The target is a BP74 N-terminal domain-containing protein from Pseudomonadota, or possibly one domain of it. Its site consists mostly of loops, with a few strand residues, and the binder is an antibody Fv.

Target: MTENAYFAFWQASPDGIVNTFFFKLTDPAKIAEARAILADTSLIRRHVHGTIRQSRVAYNPNWSFHIDPESVGFFERQIEVCDANMAHIDSRLDEVGGSFLPRSFWCPWSSAIAAEVTHLVEPETEKLKI

Starting design: VH: QVQLVQSGAEVKKPGASVKVSCKASGYTFSEYVINWVRQAPGQGLEWMGWIIPEFDYTDYAQKVQGRVTMTADTSTSTAYMDLRSLRSDDTAVYYCARMDTSRSGSGMDVWGQGTTVTVSS VL: DIVMTQTPLSLSVTPGQPASISCKSSQSLVNSYGRTKLYWYLQKPGQPPQLLIYEASNRYSGVPDRFSGSGSGTDFTLKISRVEAEDVGIYYCMQTLDSPYTFGQGTKVEIK

A model of the two together, with the target as the first chain:
Amino acid sequence: MTENAYFAFWQASPDGIVNTFFFKLTDPAKIAEARAILADTSLIRRHVHGTIRQSRVAYNPNWSFHIDPESVGFFERQIEVCDANMAHIDSRLDEVGGSFLPRSFWCPWSSAIAAEVTHLVEPETEKLKI
Amino acid sequence: QVQLVQSGAEVKKPGASVKVSCKASGYTFSEYVINWVRQAPGQGLEWMGWIIPEFDYTDYAQKVQGRVTMTADTSTSTAYMDLRSLRSDDTAVYYCARMDTSRSGSGMDVWGQGTTVTVSS
Amino acid sequence: DIVMTQTPLSLSVTPGQPASISCKSSQSLVNSYGRTKLYWYLQKPGQPPQLLIYEASNRYSGVPDRFSGSGSGTDFTLKISRVEAEDVGIYYCMQTLDSPYTFGQGTKVEIK
Repeated sequence: MTENAYFAFWQASPDGIVNTFFFKLTDPAKIAEARAILADTSLIRRHVHGTIRQSRVAYNPNWSFHIDPESVGFFERQIEVCDANMAHIDSRLDEVGGSFLPRSFWCPWSSAIAAEVTHLVEPETEKLKI
Repeated sequence: QVQLVQSGAEVKKPGASVKVSCKASGYTFSEYVINWVRQAPGQGLEWMGWIIPEFDYTDYAQKVQGRVTMTADTSTSTAYMDLRSLRSDDTAVYYCARMDTSRSGSGMDVWGQGTTVTVSS
Repeated sequence: DIVMTQTPLSLSVTPGQPASISCKSSQSLVNSYGRTKLYWYLQKPGQPPQLLIYEASNRYSGVPDRFSGSGSGTDFTLKISRVEAEDVGIYYCMQTLDSPYTFGQGTKVEIK
């Protein structure tokens, strides 16, 4: 019942670069939802939202921040007021939760959940094995 | 027809609270951010905050932070602004305005008729 | 906070003559997608504000073509090519680049 699962989402930036972000889920219902989205090849793209935490985690090695595992959800429609690309967040991290991304809420509309990576994460360290 | 209809005028004493409603019709309520903007007598426009109805996510202007709560009820297509601990300088017309959340959106394109809130002893 | 400064604060215009209103922002209003988050509103007497121009230069639906917006970065202009009696009111520029959203002080336009 306390199993964690780890996933990736992709985000296209305005300059055409595709970046990868890794996130953790701890809620069994959210884990099941993520797996159902990934299993259904007929679905509209599902975007990932959540609350930014300004610290590094071993399972998200490309970025200096992560999404709070308990805050993750999925959405479909564009919401500009919490939309940002992950590289821009990384460059303005000290402003997150102030004028930039108030309350640290992030809803990257250009994101798409891409894969489960649980099998690539070392349980003791949570380090992503690439 | 896209429309925002606000609740009626309020007269309050300092220290009281007011809750203004903003009922939307003619569009899909959850697709738009709702902003609240006020205008004191003879003054310019002052943004108070917004709510994303779908996520119940809000942002408030610092001047009213701690005294305001913005909520939305998607089942009735209605947004609410609750301002507490009223002061005389809260006397204003309060507007709700929808905002298109897309990158191609036109901003605050439809406004409510305004709600006059008067705070006096 | 992004400061929006309008000039002039008041205009008195002969009907049929042009009017021009300046809005300057304390920082660039261009977002990470290259869009300029600058808007113009008209508040006619006794009415809520109405949208005229979005993203610096685009006329909103139903707005007469005598209204035009221009500018980039920090300097913006609203022009009315021939002022009519119905154009009387207070004009505001507004930004949505960063929280808090901010308005200029307003420019009152009157007919001589």

Numbering is sequential along each chain, and residues without a VH or VL label belong to the target. Initially, VH meets the R77 to D83 loop and a patch around F75, P102 and F105, while VL reaches P14, E80 and H88. All structures and outcomes here are computed predictions, untested by experiment.

## Variant 1

Combining T to D at VH position 101, R to H at VH 103 and S to Y at VL 32 is worth a look, because it improves predicted binding. VH D101 trades threonine's hydrogen bond to the Q78 backbone for bonds to the E80 and V81 backbone, plausibly because a carboxylate suits backbone amides. VH H103 gives up a salt bridge with D83 but bonds to E80 and meets W109. VL Y32 lies against P14 and N85 instead of H88. All three replacements carry forward and share the credit.

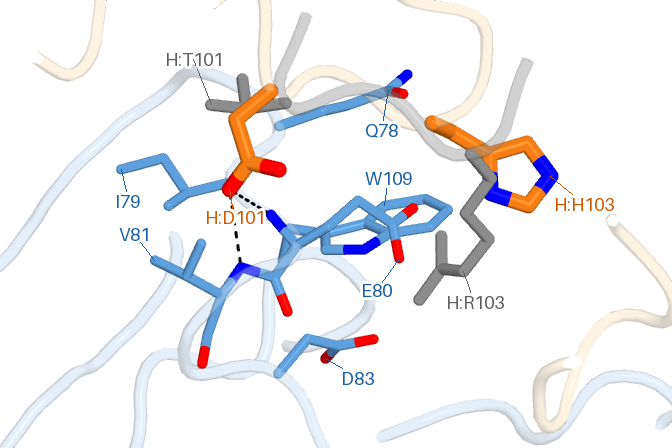
VH 101 T to D and VH 103 R to H near E80, V81 and W109, with old side chains gray, new ones orange and target residues blue. Only one of the repeated predictions is pictured each time, with dashes for its possible hydrogen bonds; only those that persist from model to model count as bonds in the text.

## Variant 2

With F to K at VH position 55, Y to W at VH 57 and Y to L at VL 32, predicted binding weakens sharply. The complex cannot be placed reliably, so the new contacts are unknown. VH F55 normally sits among H49, F75, I79 and F105, largely nonpolar surroundings that probably disfavor lysine.

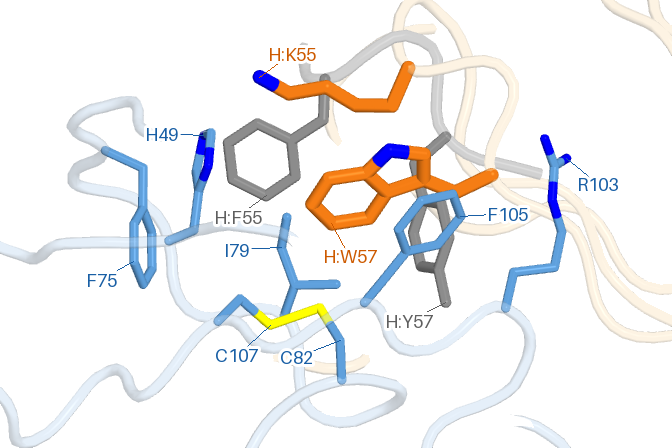
VH 55 F to K and VH 57 Y to W, with F75, I79 and F105.

## Variant 3

The modeled complex suggests that F to W at VH position 55, Y to F at VH 57 and H to W at VH 103 leave binding about level with the running best. VH W55 keeps phenylalanine's partners and adds C107, while VH F57 and VH W103 lose hydrogen bonds to the P102 backbone and E80, respectively. Gains and losses may cancel, and nothing is kept.

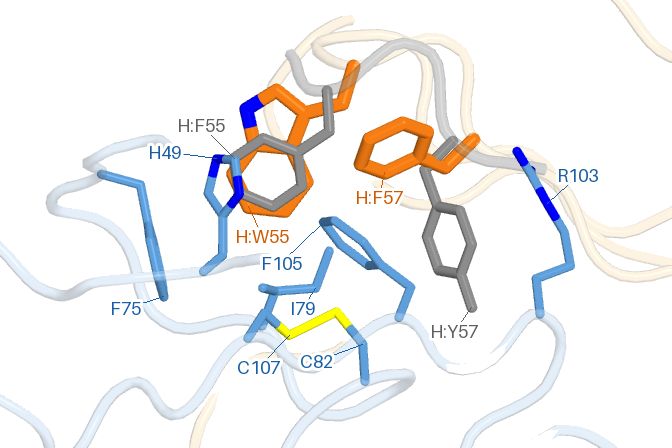
VH 55 F to W and VH 57 Y to F, with F75, F105 and C107.

## Variant 4

Should Y to V at VH position 57 and D to V at VL 98 be adopted, the target is expected to be held more tightly. VH V57 retains F105 but loses R103 and the P102 backbone bond. VL V98 grazes S99, where aspartate had no lasting partner. Elsewhere, VH F55 exchanges I79 for C82 and VH H103 loses its E80 bond. These contacts do not explain the gain, but both replacements join the running best.

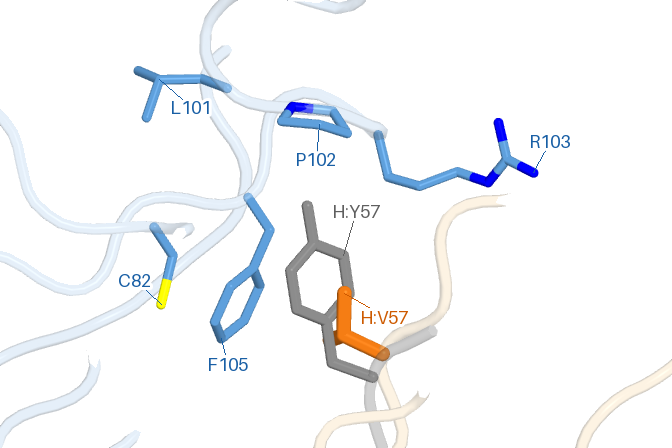
VH 57 Y to V, with P102, R103 and F105.

## Variant 5

Engagement of the target by the variant with W to I at VH position 50 and Y to R at VL 33 is predicted to wane. VH I50 no longer reaches V81 or P102. VL R33 turns tyrosine's hydrogen bond with D83 into a salt bridge but leaves P14. The lost aromatic surface may outweigh the new charge pair, and neither replacement stays.

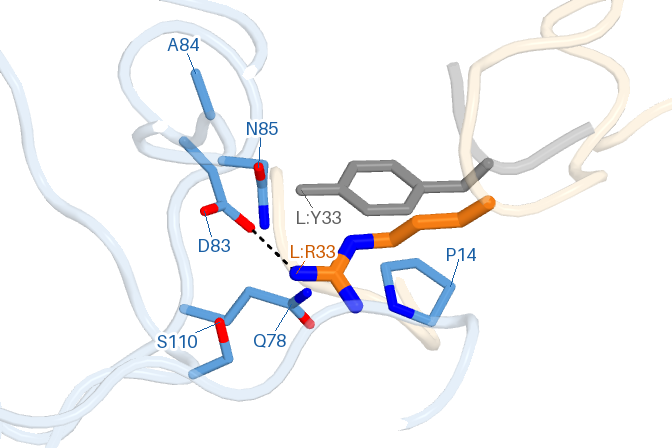
VL 33 Y to R, with P14 and D83.

## Variant 6

Pairing D to T at VH position 101 with Y to E at VL 33 impairs predicted binding. VH T101 keeps the E80 backbone bonds but drops the one to V81. VL E33 loses P14 and D83 and brings a negative charge near E80, a likely source of repulsion. The running best stands.

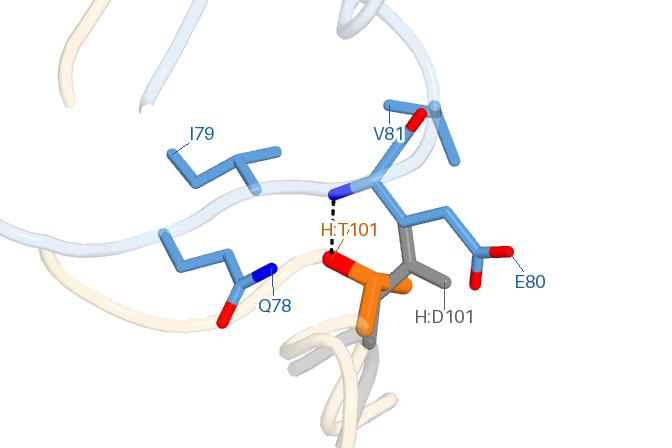
VH 101 D to T, with I79, E80 and V81.

## Variant 7

With V to I at VH position 57, T to W at VH 58 and Y to W at VL 33, predicted binding improves. VH I57 stays against F105, and VH W58 rests on R103, which threonine only skimmed. VL W33 preserves the P14 contact and D83 hydrogen bond while adding S13, W109 and S110. Indole offers both a broad face and a hydrogen-bond donor, which may suit this spot, though its contribution is not isolated. All three carry forward.

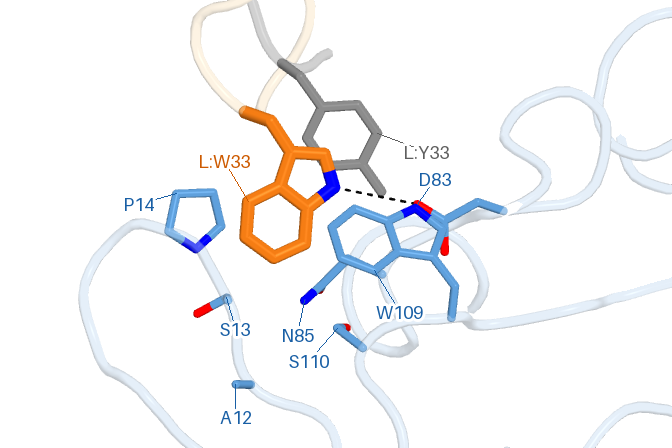
VL 33 Y to W, with S13, P14, D83, W109 and S110.

## Variant 8

The modeled complex suggests that D to G at VH position 59 and D to Q at VH 101 greatly loosen binding versus the running best. VH G59 nearly loses P102. VH Q101 still bonds to the E80 and V81 backbone, but its own main chain no longer pairs with E80, and VL W33 loses D83 and W109. The longer side chain may disturb how the loops meet. Both are dropped.

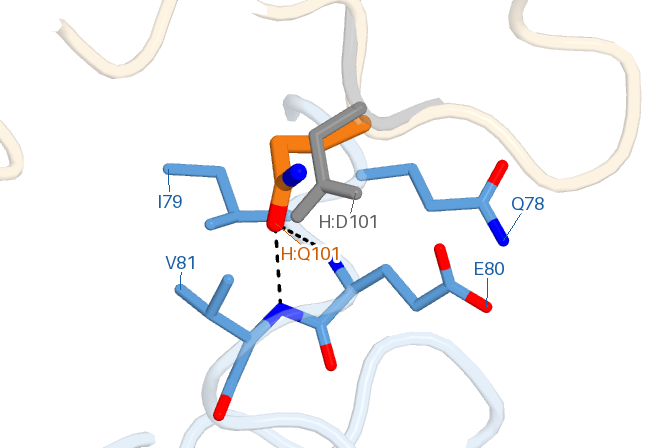
VH 101 D to Q, with I79, E80 and V81.

## Variant 9

Should VL take Y to I at position 32, W to V at 33 and K to N at 37, the target is expected to be held far more weakly. VL I32 meets H88 instead of P14 and N85, and VL V33 only brushes P14. E80 loses both its salt bridge with VL K37 and its hydrogen bond with VL N31. Lost packing and lost polar contacts probably both count, and nothing carries forward.

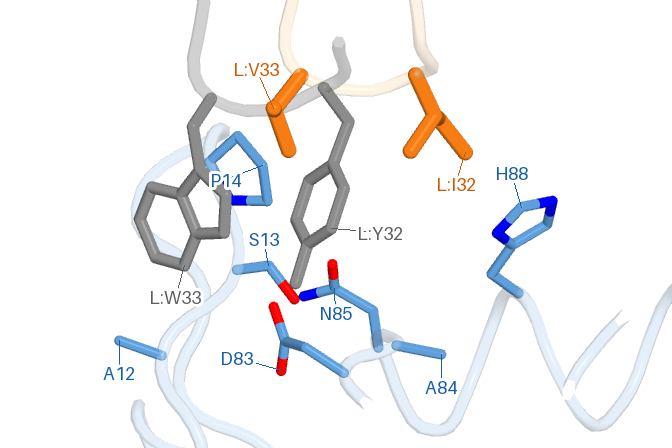
VL 32 Y to I and VL 33 W to V, with P14, N85 and H88.

## Variant 10

After S to F at VH position 30, S to N at VH 104 and Y to T at VL 32, predicted engagement persists about unchanged. VH 30 remains off the target and VH 104 at the fringe of Q78. VL T32 loses N85 and most contact with P14, suggesting that this tyrosine is dispensable. The running best remains as it was.

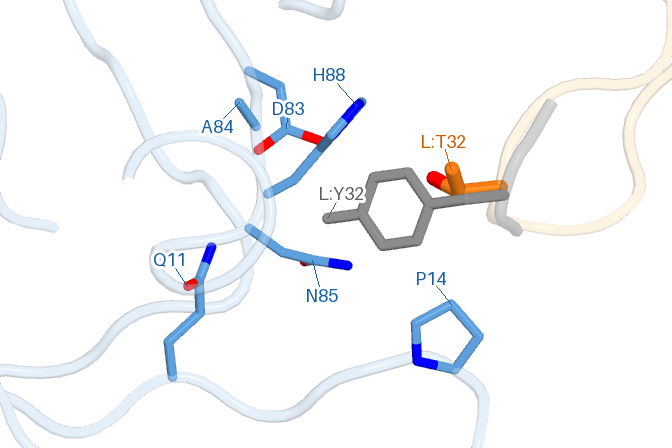
VL 32 Y to T, with P14 and N85.

## Variant 11

Combining E to S at VH position 54, D to Y at VH 101 and Y to F at VL 32 severely impairs predicted binding. No dependable arrangement of the complex emerges. VH E54 has only marginal contact with R77 and I79, so a likelier cause is a bulky ring where VH D101 fits closely against the target backbone. The set is discarded.

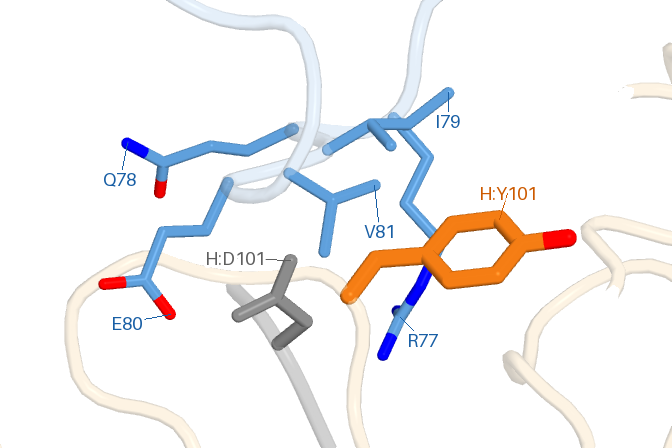
VH 101 D to Y, with I79, E80 and V81.

## Variant 12

With E to K at VH position 54, D to A at VH 59 and W to R at VL 33, predicted binding weakens. VH K54 stays peripheral and VH A59 keeps P102, but VL R33 reduces tryptophan's broad footprint to glancing contact with P14 and S110. VH E31 also loses its salt bridge with R77. Either loss could contribute, and no replacement is kept.

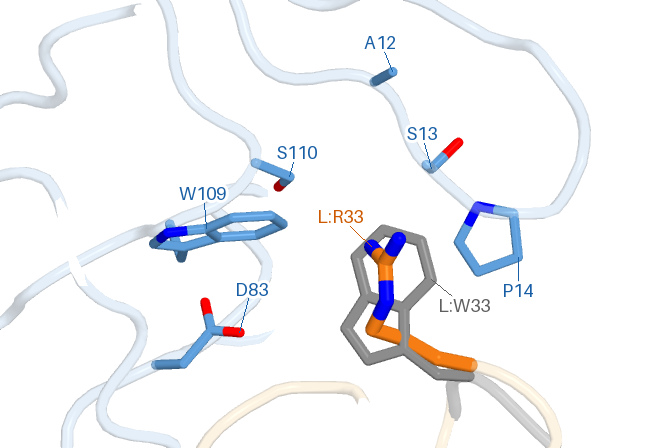
VL 33 W to R, with P14, D83, W109 and S110.

## Variant 13

The modeled complex suggests that D to V at VH position 59 and K to E at VL 37 loosen binding drastically. VH V59 still meets P102, whereas E80 loses its links to VL 37 and VL N31. This points toward the charge reversal, without isolating it. The running best stands.

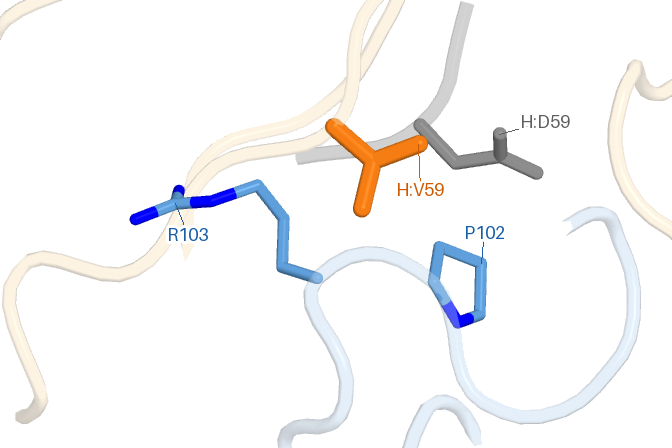
VH 59 D to V, with P102 and R103.

## Variant 14

Should VL take W to A at position 33 and K to N at 37, the target is expected to be held more weakly. VL A33 retains only a trace of P14 contact, and VL N37 cannot replace the E80 salt bridge. Backbone hydrogen bonds from VH D101 and VH H103 also disappear, suggesting that VL helps seat the target loop against VH. Neither replacement is adopted.

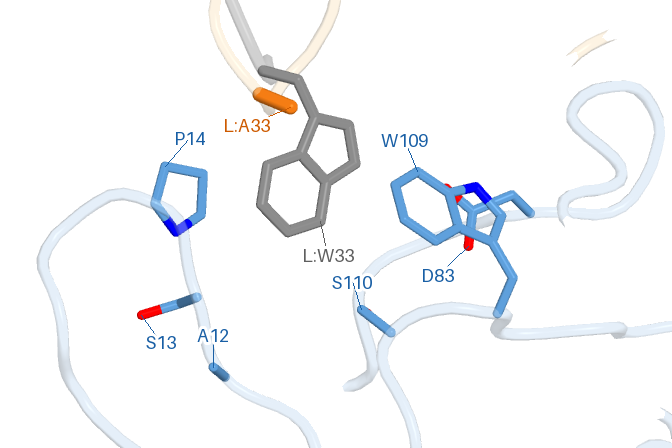
VL 33 W to A, with P14, D83 and W109.

## Variant 15

Engagement by the variant with V to Y at VH position 33, I to Q at VH 52 and H to W at VH 103 is predicted to fall steeply. VH Y33 gains V81, but VH Q52 abandons I79 and V81, and VH W103 touches Q78 and E80 without histidine's hydrogen bonds. Since variant 3 tolerates VH W103, crowding at VH 33 or polarity at VH 52 seems the likelier cause. None is kept.

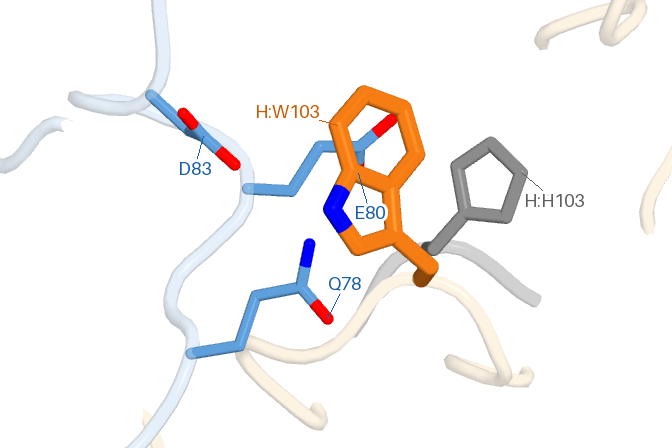
VH 103 H to W near Q78, E80 and D83, with the old binder laid onto the new pose.

## The best design

Variant 7, which includes the replacements from variants 1 and 4, is the overall best. Its predicted binding is far better than the starting design's, with moderate confidence in the modeled interface.

Final design: VH: QVQLVQSGAEVKKPGASVKVSCKASGYTFSEYVINWVRQAPGQGLEWMGWIIPEFDIWDYAQKVQGRVTMTADTSTSTAYMDLRSLRSDDTAVYYCARMDDSHSGSGMDVWGQGTTVTVSS VL: DIVMTQTPLSLSVTPGQPASISCKSSQSLVNYWGRTKLYWYLQKPGQPPQLLIYEASNRYSGVPDRFSGSGSGTDFTLKISRVEAEDVGIYYCMQTLVSPYTFGQGTKVEIK

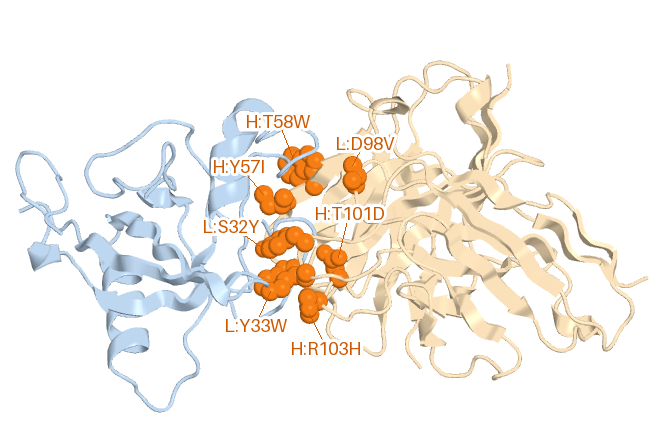
The whole final complex, with the target pale blue, the binder pale orange and side chains that differ from the start as orange spheres.

## What the predictions favor

Every variant changes several positions, so individual preferences are inferences. The predictions favor holding the target's central loop from both chains: a compact hydrogen-bond acceptor, aspartate, at VH 101 against the E80 and V81 backbone, and a positive lysine at VL 37 opposite the E80 side chain. VL 33 does best with a large aromatic donor, tryptophan, covering P14 and W109 while bonding to D83.

Nonpolar side chains at VH 50, 52 and 55 suit V81, I79, F75 and F105. Branched hydrophobic residues at VH 57 and tryptophan at VH 58 accompany gains, while VH 30, VH 104 and VL 32 appear to allow some variety. The predictions argue against longer side chains at VH 101, small or charged ones at VL 33, polar ones at VH 52 or 55, and losing the positive charge at VL 37.